# Side-chain requirements of a nanobody against a DUF6881 protein

The target is a bacterial DUF6881 domain-containing protein, possibly a single domain of it.

Target sequence: MEYIDVLWHHSFPDEPVRLVSELDAERNEVRKLEFFADGHVDFADADQCSGGTWLGQVPCPPLSEINEQHEFTGTTMEAVAFEELWRRFGPA

Starting nanobody: QLQLVESGGGLVQAGGSMRLSCAASGTVRPYSMGWHRQAPGKQRELVAKIYRGSTDYDDSVKGRFTISRDNTKNTVYLQMNSLKVEDTAVYYCAASGNKLSNWDYWGQGTQVTVSS

Numbering is sequential along each chain and follows no antibody scheme. The target's site combines a hydrophobic patch (V6, C60, I66, F72), aromatic residues (W8, F12, W54), acidic residues (D14, E15, E34) and loop backbone around Q57. The binder initially lays CDR1 against target W54 and CDR2 against W8 and F12, while CDR3 reaches the patch. All structures are computed, and each effect comes from comparing predicted interfaces rather than from measurement. Every variant is made from, and compared with, the best design so far, called the incumbent.

(1) In the T55->I + G97->T variant, the binder's predicted hold on the target is far weaker. Originally, T55 grazes target F12 and G97 forms a backbone hydrogen bond with target Q57. The variant cannot be placed reliably, so its contacts offer no explanation.

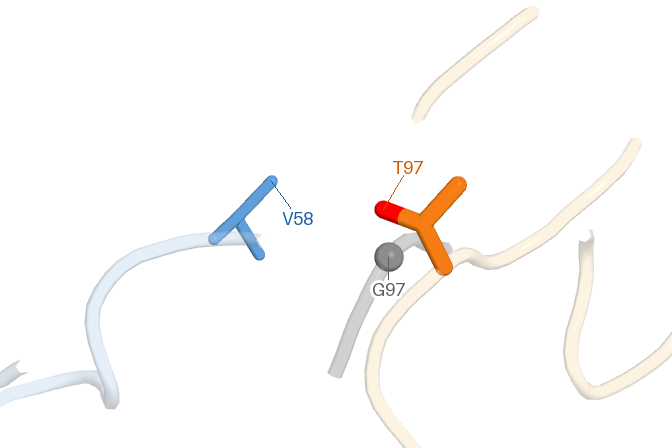
G97->T near target V58, with the old side chain gray, the new one orange and the target blue. The close-ups each come from a single predicted structure, whose polar contacts are dashed; the text counts only contacts that most of the models share.

(2) Modeling suggests that, upon Y31->M + G53->Y + L100->T, the binder gains affinity, and this variant becomes the incumbent. Y53 packs against target D14 and E15, which glycine only brushed, and adds a backbone hydrogen bond to E15. M31 keeps contact with target W54, while T100 retains target I66 and F72 but loses V6 and C60. The tyrosine's added surface plausibly helps, although its effect is not isolated.

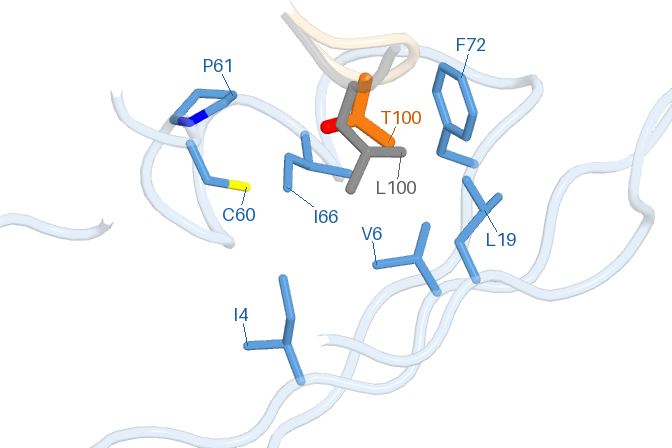
L100->T among target V6, C60, I66 and F72.

(3) V28->E + R29->N + S54->W weakens predicted binding. The binder reorients: position 28 leaves target V58, position 29 trades target W54 and Q57 for F12, and the new tryptophan lies against target E29, V58, C60 and P61. It may be too bulky for the serine's place beside target F12 and E15.

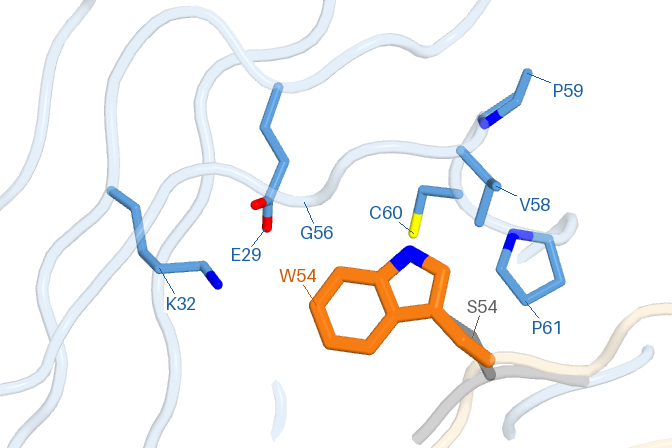
S54->W near target E29, V58 and P61, with the old binder superimposed on the new pose.

(4) All told, the S54->T + G97->D + Y105->S variant is predicted to bind more weakly. In an altered pose, position 54 moves from target F12 and E15 to V58. Position 105 loses its packing against target V58, and D97 finds no lasting partner.

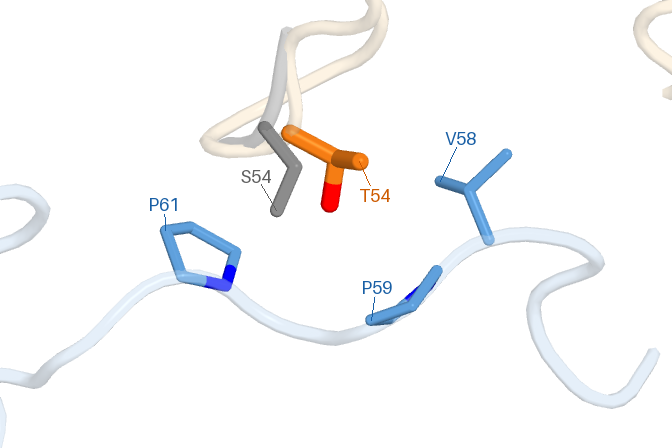
S54->T near target V58, P59 and P61, with the old binder superimposed on the new pose.

(5) In the R29->M + N98->K + K99->D variant, the modeled hold is weaker. The binder shifts, M29 meets target F12, and K98 and D99 merely brush target W54. Reversing the charge at 99 removes salt bridges to target E15 and E34 and probably introduces repulsion.

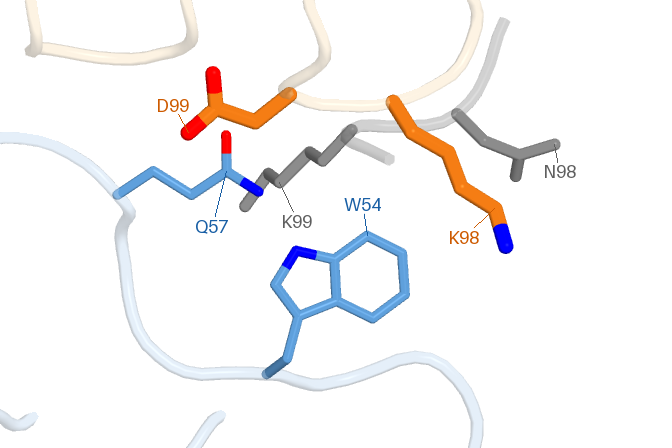
N98->K + K99->D near target W54 and Q57, with the old binder superimposed on the new pose.

(6) Modeling suggests that, upon V28->Y + D56->M + N98->Y, the binder loses much of its affinity. The hydrogen bonds from N98 to the backbone of target V58 and P59 disappear. The pose changes, neither tyrosine makes steady contact, and position 56 moves from target F12 to V58.

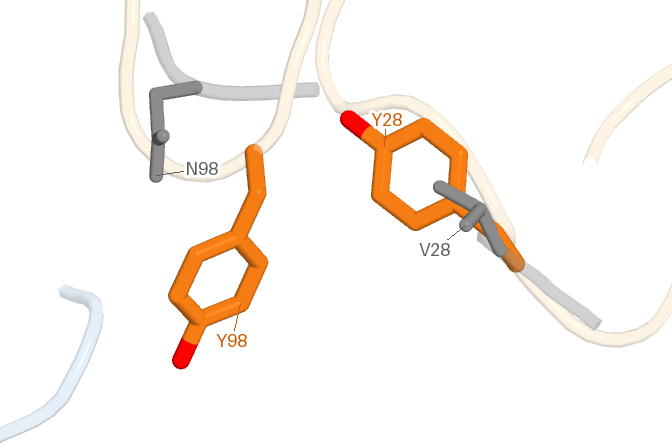
V28->Y + N98->Y, with the old binder superimposed on the new pose and no target residue close enough to draw.

(7) T55->W + Y105->W weakens predicted binding. Position 55, formerly at the edge of target F12, meets target P61 and E65 in a different pose, while position 105 loses target V58. The larger rings may not fit the earlier arrangement.

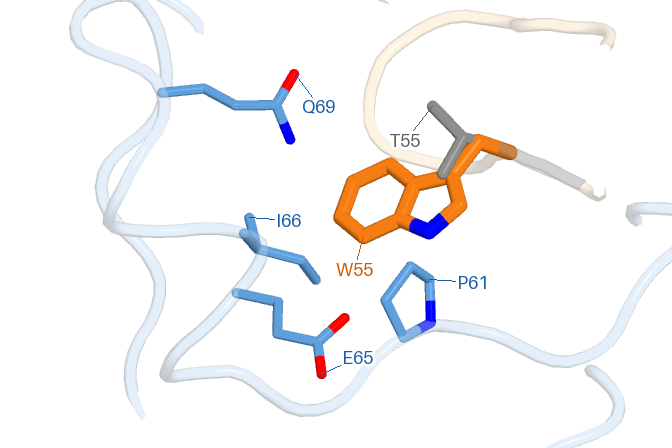
T55->W near target P61 and E65, with the old binder superimposed on the new pose.

(8) All told, the R29->E + R52->Y + S54->I variant is expected to bind far more weakly, and no reliable pose emerges. In the incumbent, R29 rests on target W54 and R52 pairs with target E34. Replacing both arginines while adding an acid probably suits this acidic site poorly.

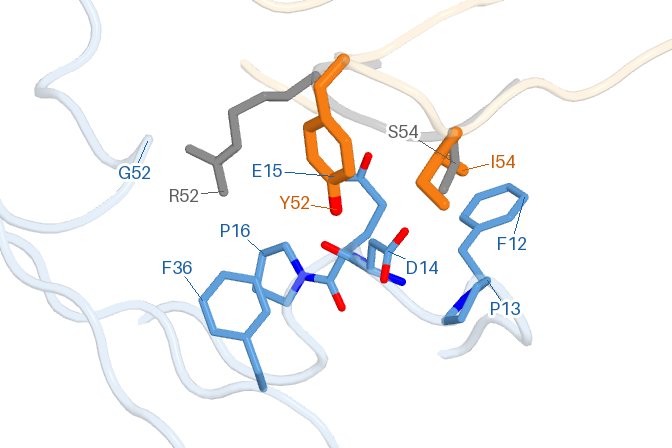
R52->Y + S54->I near target F12, E15 and G52, with the variant superimposed on the earlier pose.

(9) In the P30->L + Y53->R + T100->L variant, the predicted hold is far weaker. L100 regains target V6 and C60, and R53 exchanges the tyrosine's packing and backbone bond for a salt bridge to target D14. L30 engages target W54, but binder R29 and M31 lose it. These losses may outweigh the new contacts.

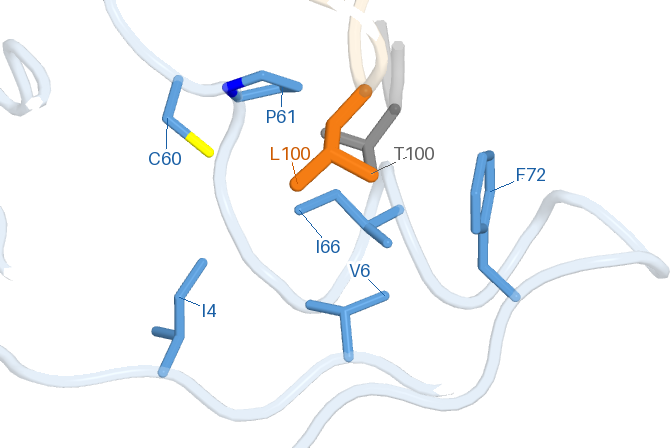
T100->L among target V6, C60, I66 and F72.

(10) Modeling suggests that, upon R52->Q + S54->F + G97->W, the binder loses affinity. The salt bridge from position 52 to target E34 gives way to hydrogen bonds with K32 and E34. In the changed pose, F54 lies along the target loop from G56 to P61, and W97 has no stable partner.

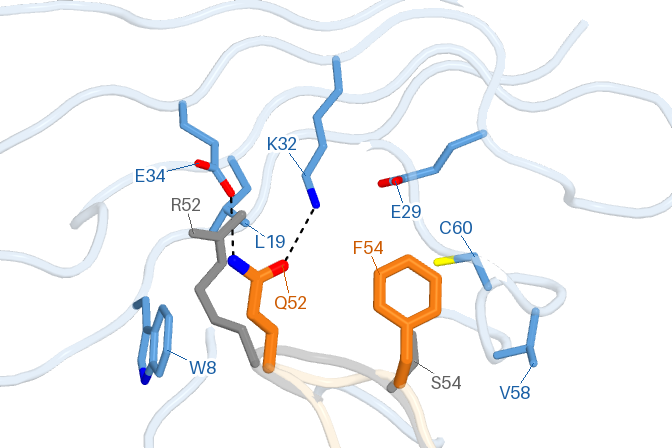
R52->Q + S54->F near target K32, E34 and V58, with the old binder superimposed on the new pose.

(11) V28->I + M31->Y + T100->L improves predicted binding and is carried forward. L100 adds target V6 and P61, Y31 packs against target Q57, and position 28 releases target V58. Binder P30 now meets target W54 and Q57, and G97 recovers its backbone bond, although R29 and N98 lose hydrogen bonds. Better packing may explain the net gain.

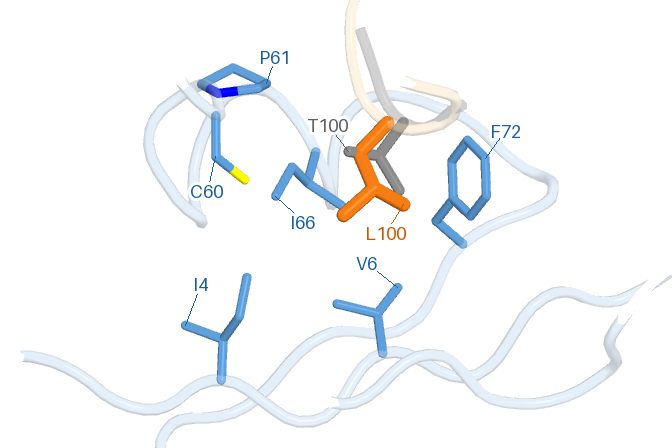
T100->L among target V6, P61, I66 and F72.

(12) All told, the R52->G + S54->G variant is predicted to bind more weakly. Both glycines only skim target E15. The salt bridge from R52 to target E34 is gone, as are its contacts with target G52 and the serine's packing on target F12, suggesting that at least one of these side chains matters.

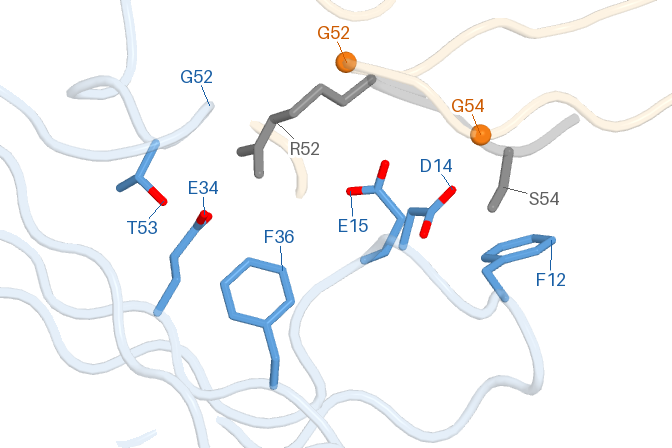
R52->G + S54->G near target F12, E15, E34 and G52.

(13) In the K99->I + L100->T variant, the computed hold is stronger, making it the incumbent. K99 paired with target E34 but sat near the like-charged target K32. I99 packs against target W8 and L19, plausibly relieving repulsion while binder R52 still pairs with the acid. T100 gives up target V6 and P61 but keeps I66, F72 and the backbone bond to Q69.

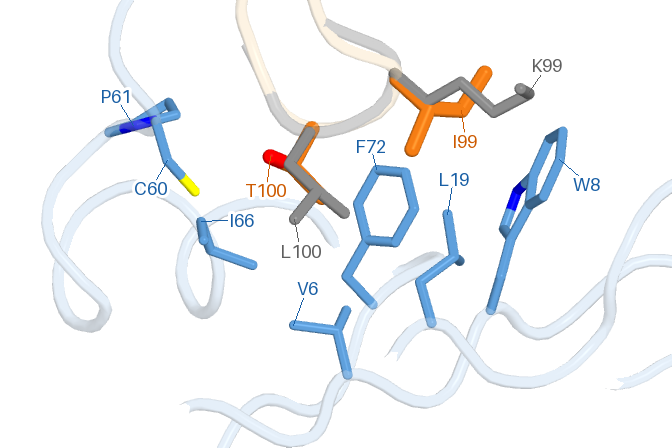
K99->I + L100->T among target W8, L19, I66 and F72.

(14) Modeling suggests that, upon I99->F + T100->L, the binder loses considerable affinity. F99 still touches target W8 and L19, and L100 adds target V6 and P61, so the contacts do not explain the loss. Two enlarged neighbors may crowd the site.

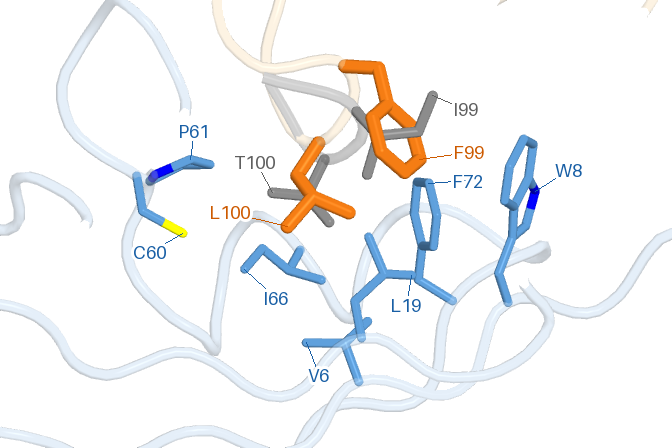
I99->F + T100->L among target V6, W8, L19 and F72.

(15) R52->L + N98->F + T100->W greatly weakens predicted binding. F98 packs where asparagine only grazed, and W100 covers more of the hydrophobic patch, but L52 loses target E34 and G52. The extra nonpolar surface apparently fails to compensate, or itself fits poorly.

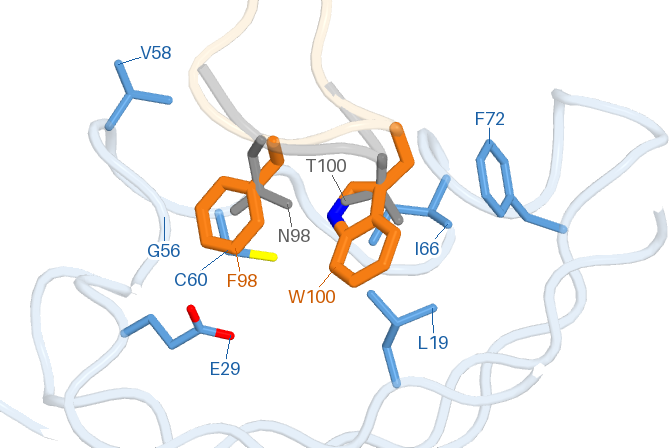
N98->F + T100->W among target E29, V58, I66 and F72.

(16) All told, the Y31->K + Y51->F + S101->A variant is expected to bind far more weakly. F51 and A101 keep their predecessors' partners. K31 leaves target Q57 for W54 and approaches target K32, while binder P30 and G97 also lose target Q57. Charge repulsion is a possible cause.

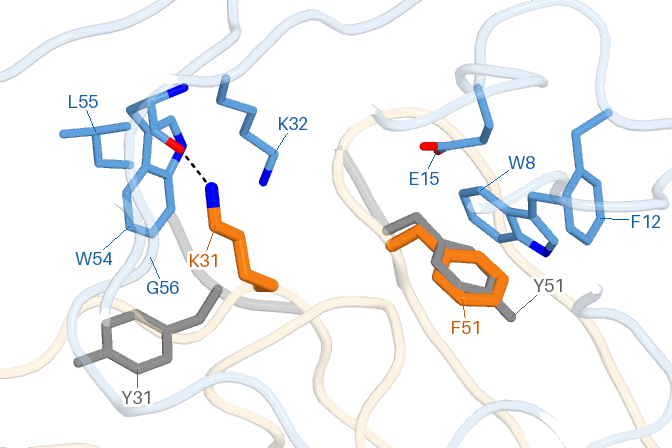
Y31->K + Y51->F near target W8, F12, K32 and W54.

(17) In the P30->L + R52->N + D104->L variant, the modeled hold is far weaker. N52 contacts target E15 but loses E34 and G52, L30 keeps target W54 without Q57, and L104 stays on target V58. Binder Y51, I99 and S101 also shed contacts, suggesting a broader loosening.

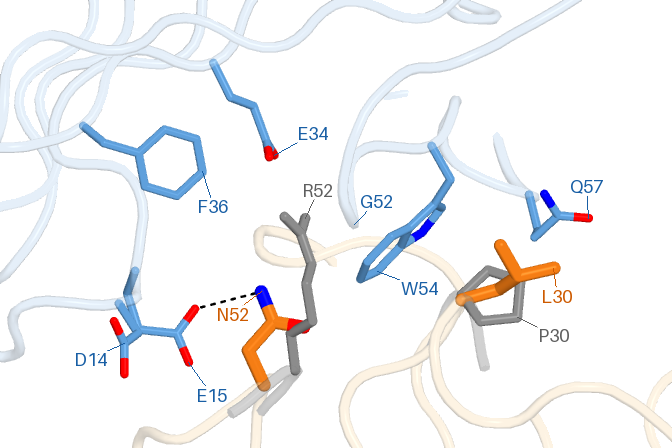
P30->L + R52->N near target E15, E34, W54 and Q57.

(18) Modeling suggests that, upon Y53->H + S54->N + T100->M, the binder loses affinity. H53 scarcely reaches target D14 and lacks the backbone bond to E15. N54 hydrogen-bonds to both acids and M100 adds target V6, apparently without offsetting that loss or the separation of binder Y51 from target F12.

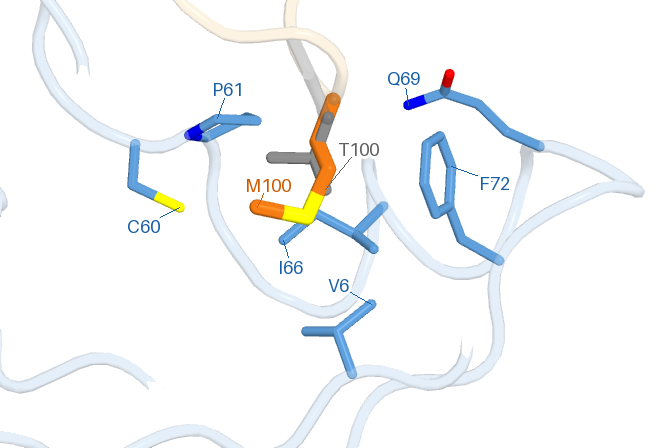
T100->M among target V6, I66, Q69 and F72.

(19) Y51->F + Y53->H + T100->I weakens predicted binding. F51 and H53 preserve the earlier contacts and I100 adds target V6, which leaves the result largely unexplained. Binder R52 may contribute, since it nears target K32 and loses its backbone bond to target E15.

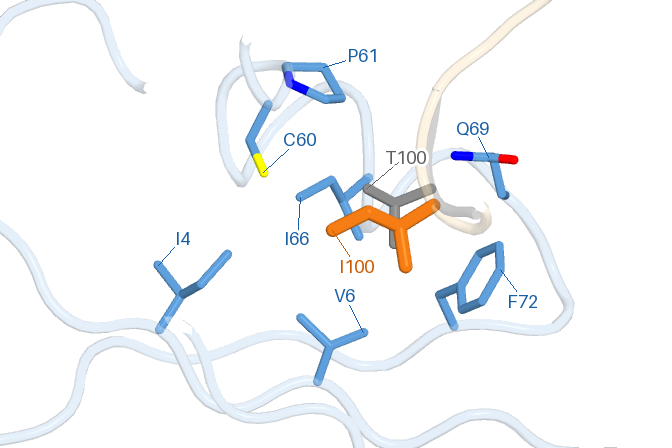
T100->I among target V6, I66, Q69 and F72.

The best design is variant 13, which is predicted to bind far more strongly than the starting nanobody and differs from it by V28->I + G53->Y + K99->I + L100->T.

Final sequence: QLQLVESGGGLVQAGGSMRLSCAASGTIRPYSMGWHRQAPGKQRELVAKIYRYSTDYDDSVKGRFTISRDNTKNTVYLQMNSLKVEDTAVYYCAASGNITSNWDYWGQGTQVTVSS

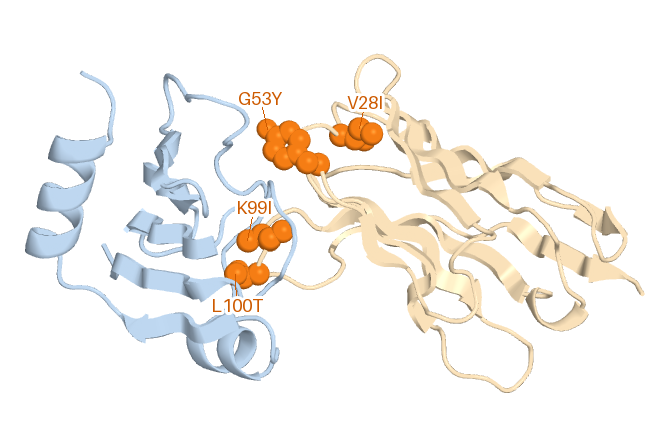
The final complex, with the target pale blue, the binder pale orange and side chains that differ from the start as orange spheres.

Because mutations always come in groups, the preferences at individual positions remain inferences. In CDR2, the predictions favor arginine at 52 to pair with target E34, tyrosine at 53 against target D14 and E15, and a small serine at 54 beside target F12, with Y51 covering target W8. In CDR3, they favor glycine at 97 for backbone pairing with target Q57, and a moderately sized aliphatic residue at 99 against target W8 and L19. Position 100 contacts target I66 and F72; threonine and leucine each appear in both improved and weakened variants, so the choice seems to depend on the accompanying residues. Binder R29, P30 and Y31 complete the interface over target W54 and Q57.

The predictions disfavor replacing binder R52, S54 or G97, adding aromatic bulk at positions 98 to 100, and bringing positive charge close to target K32. Additional contacts alone do not ensure stronger predicted binding.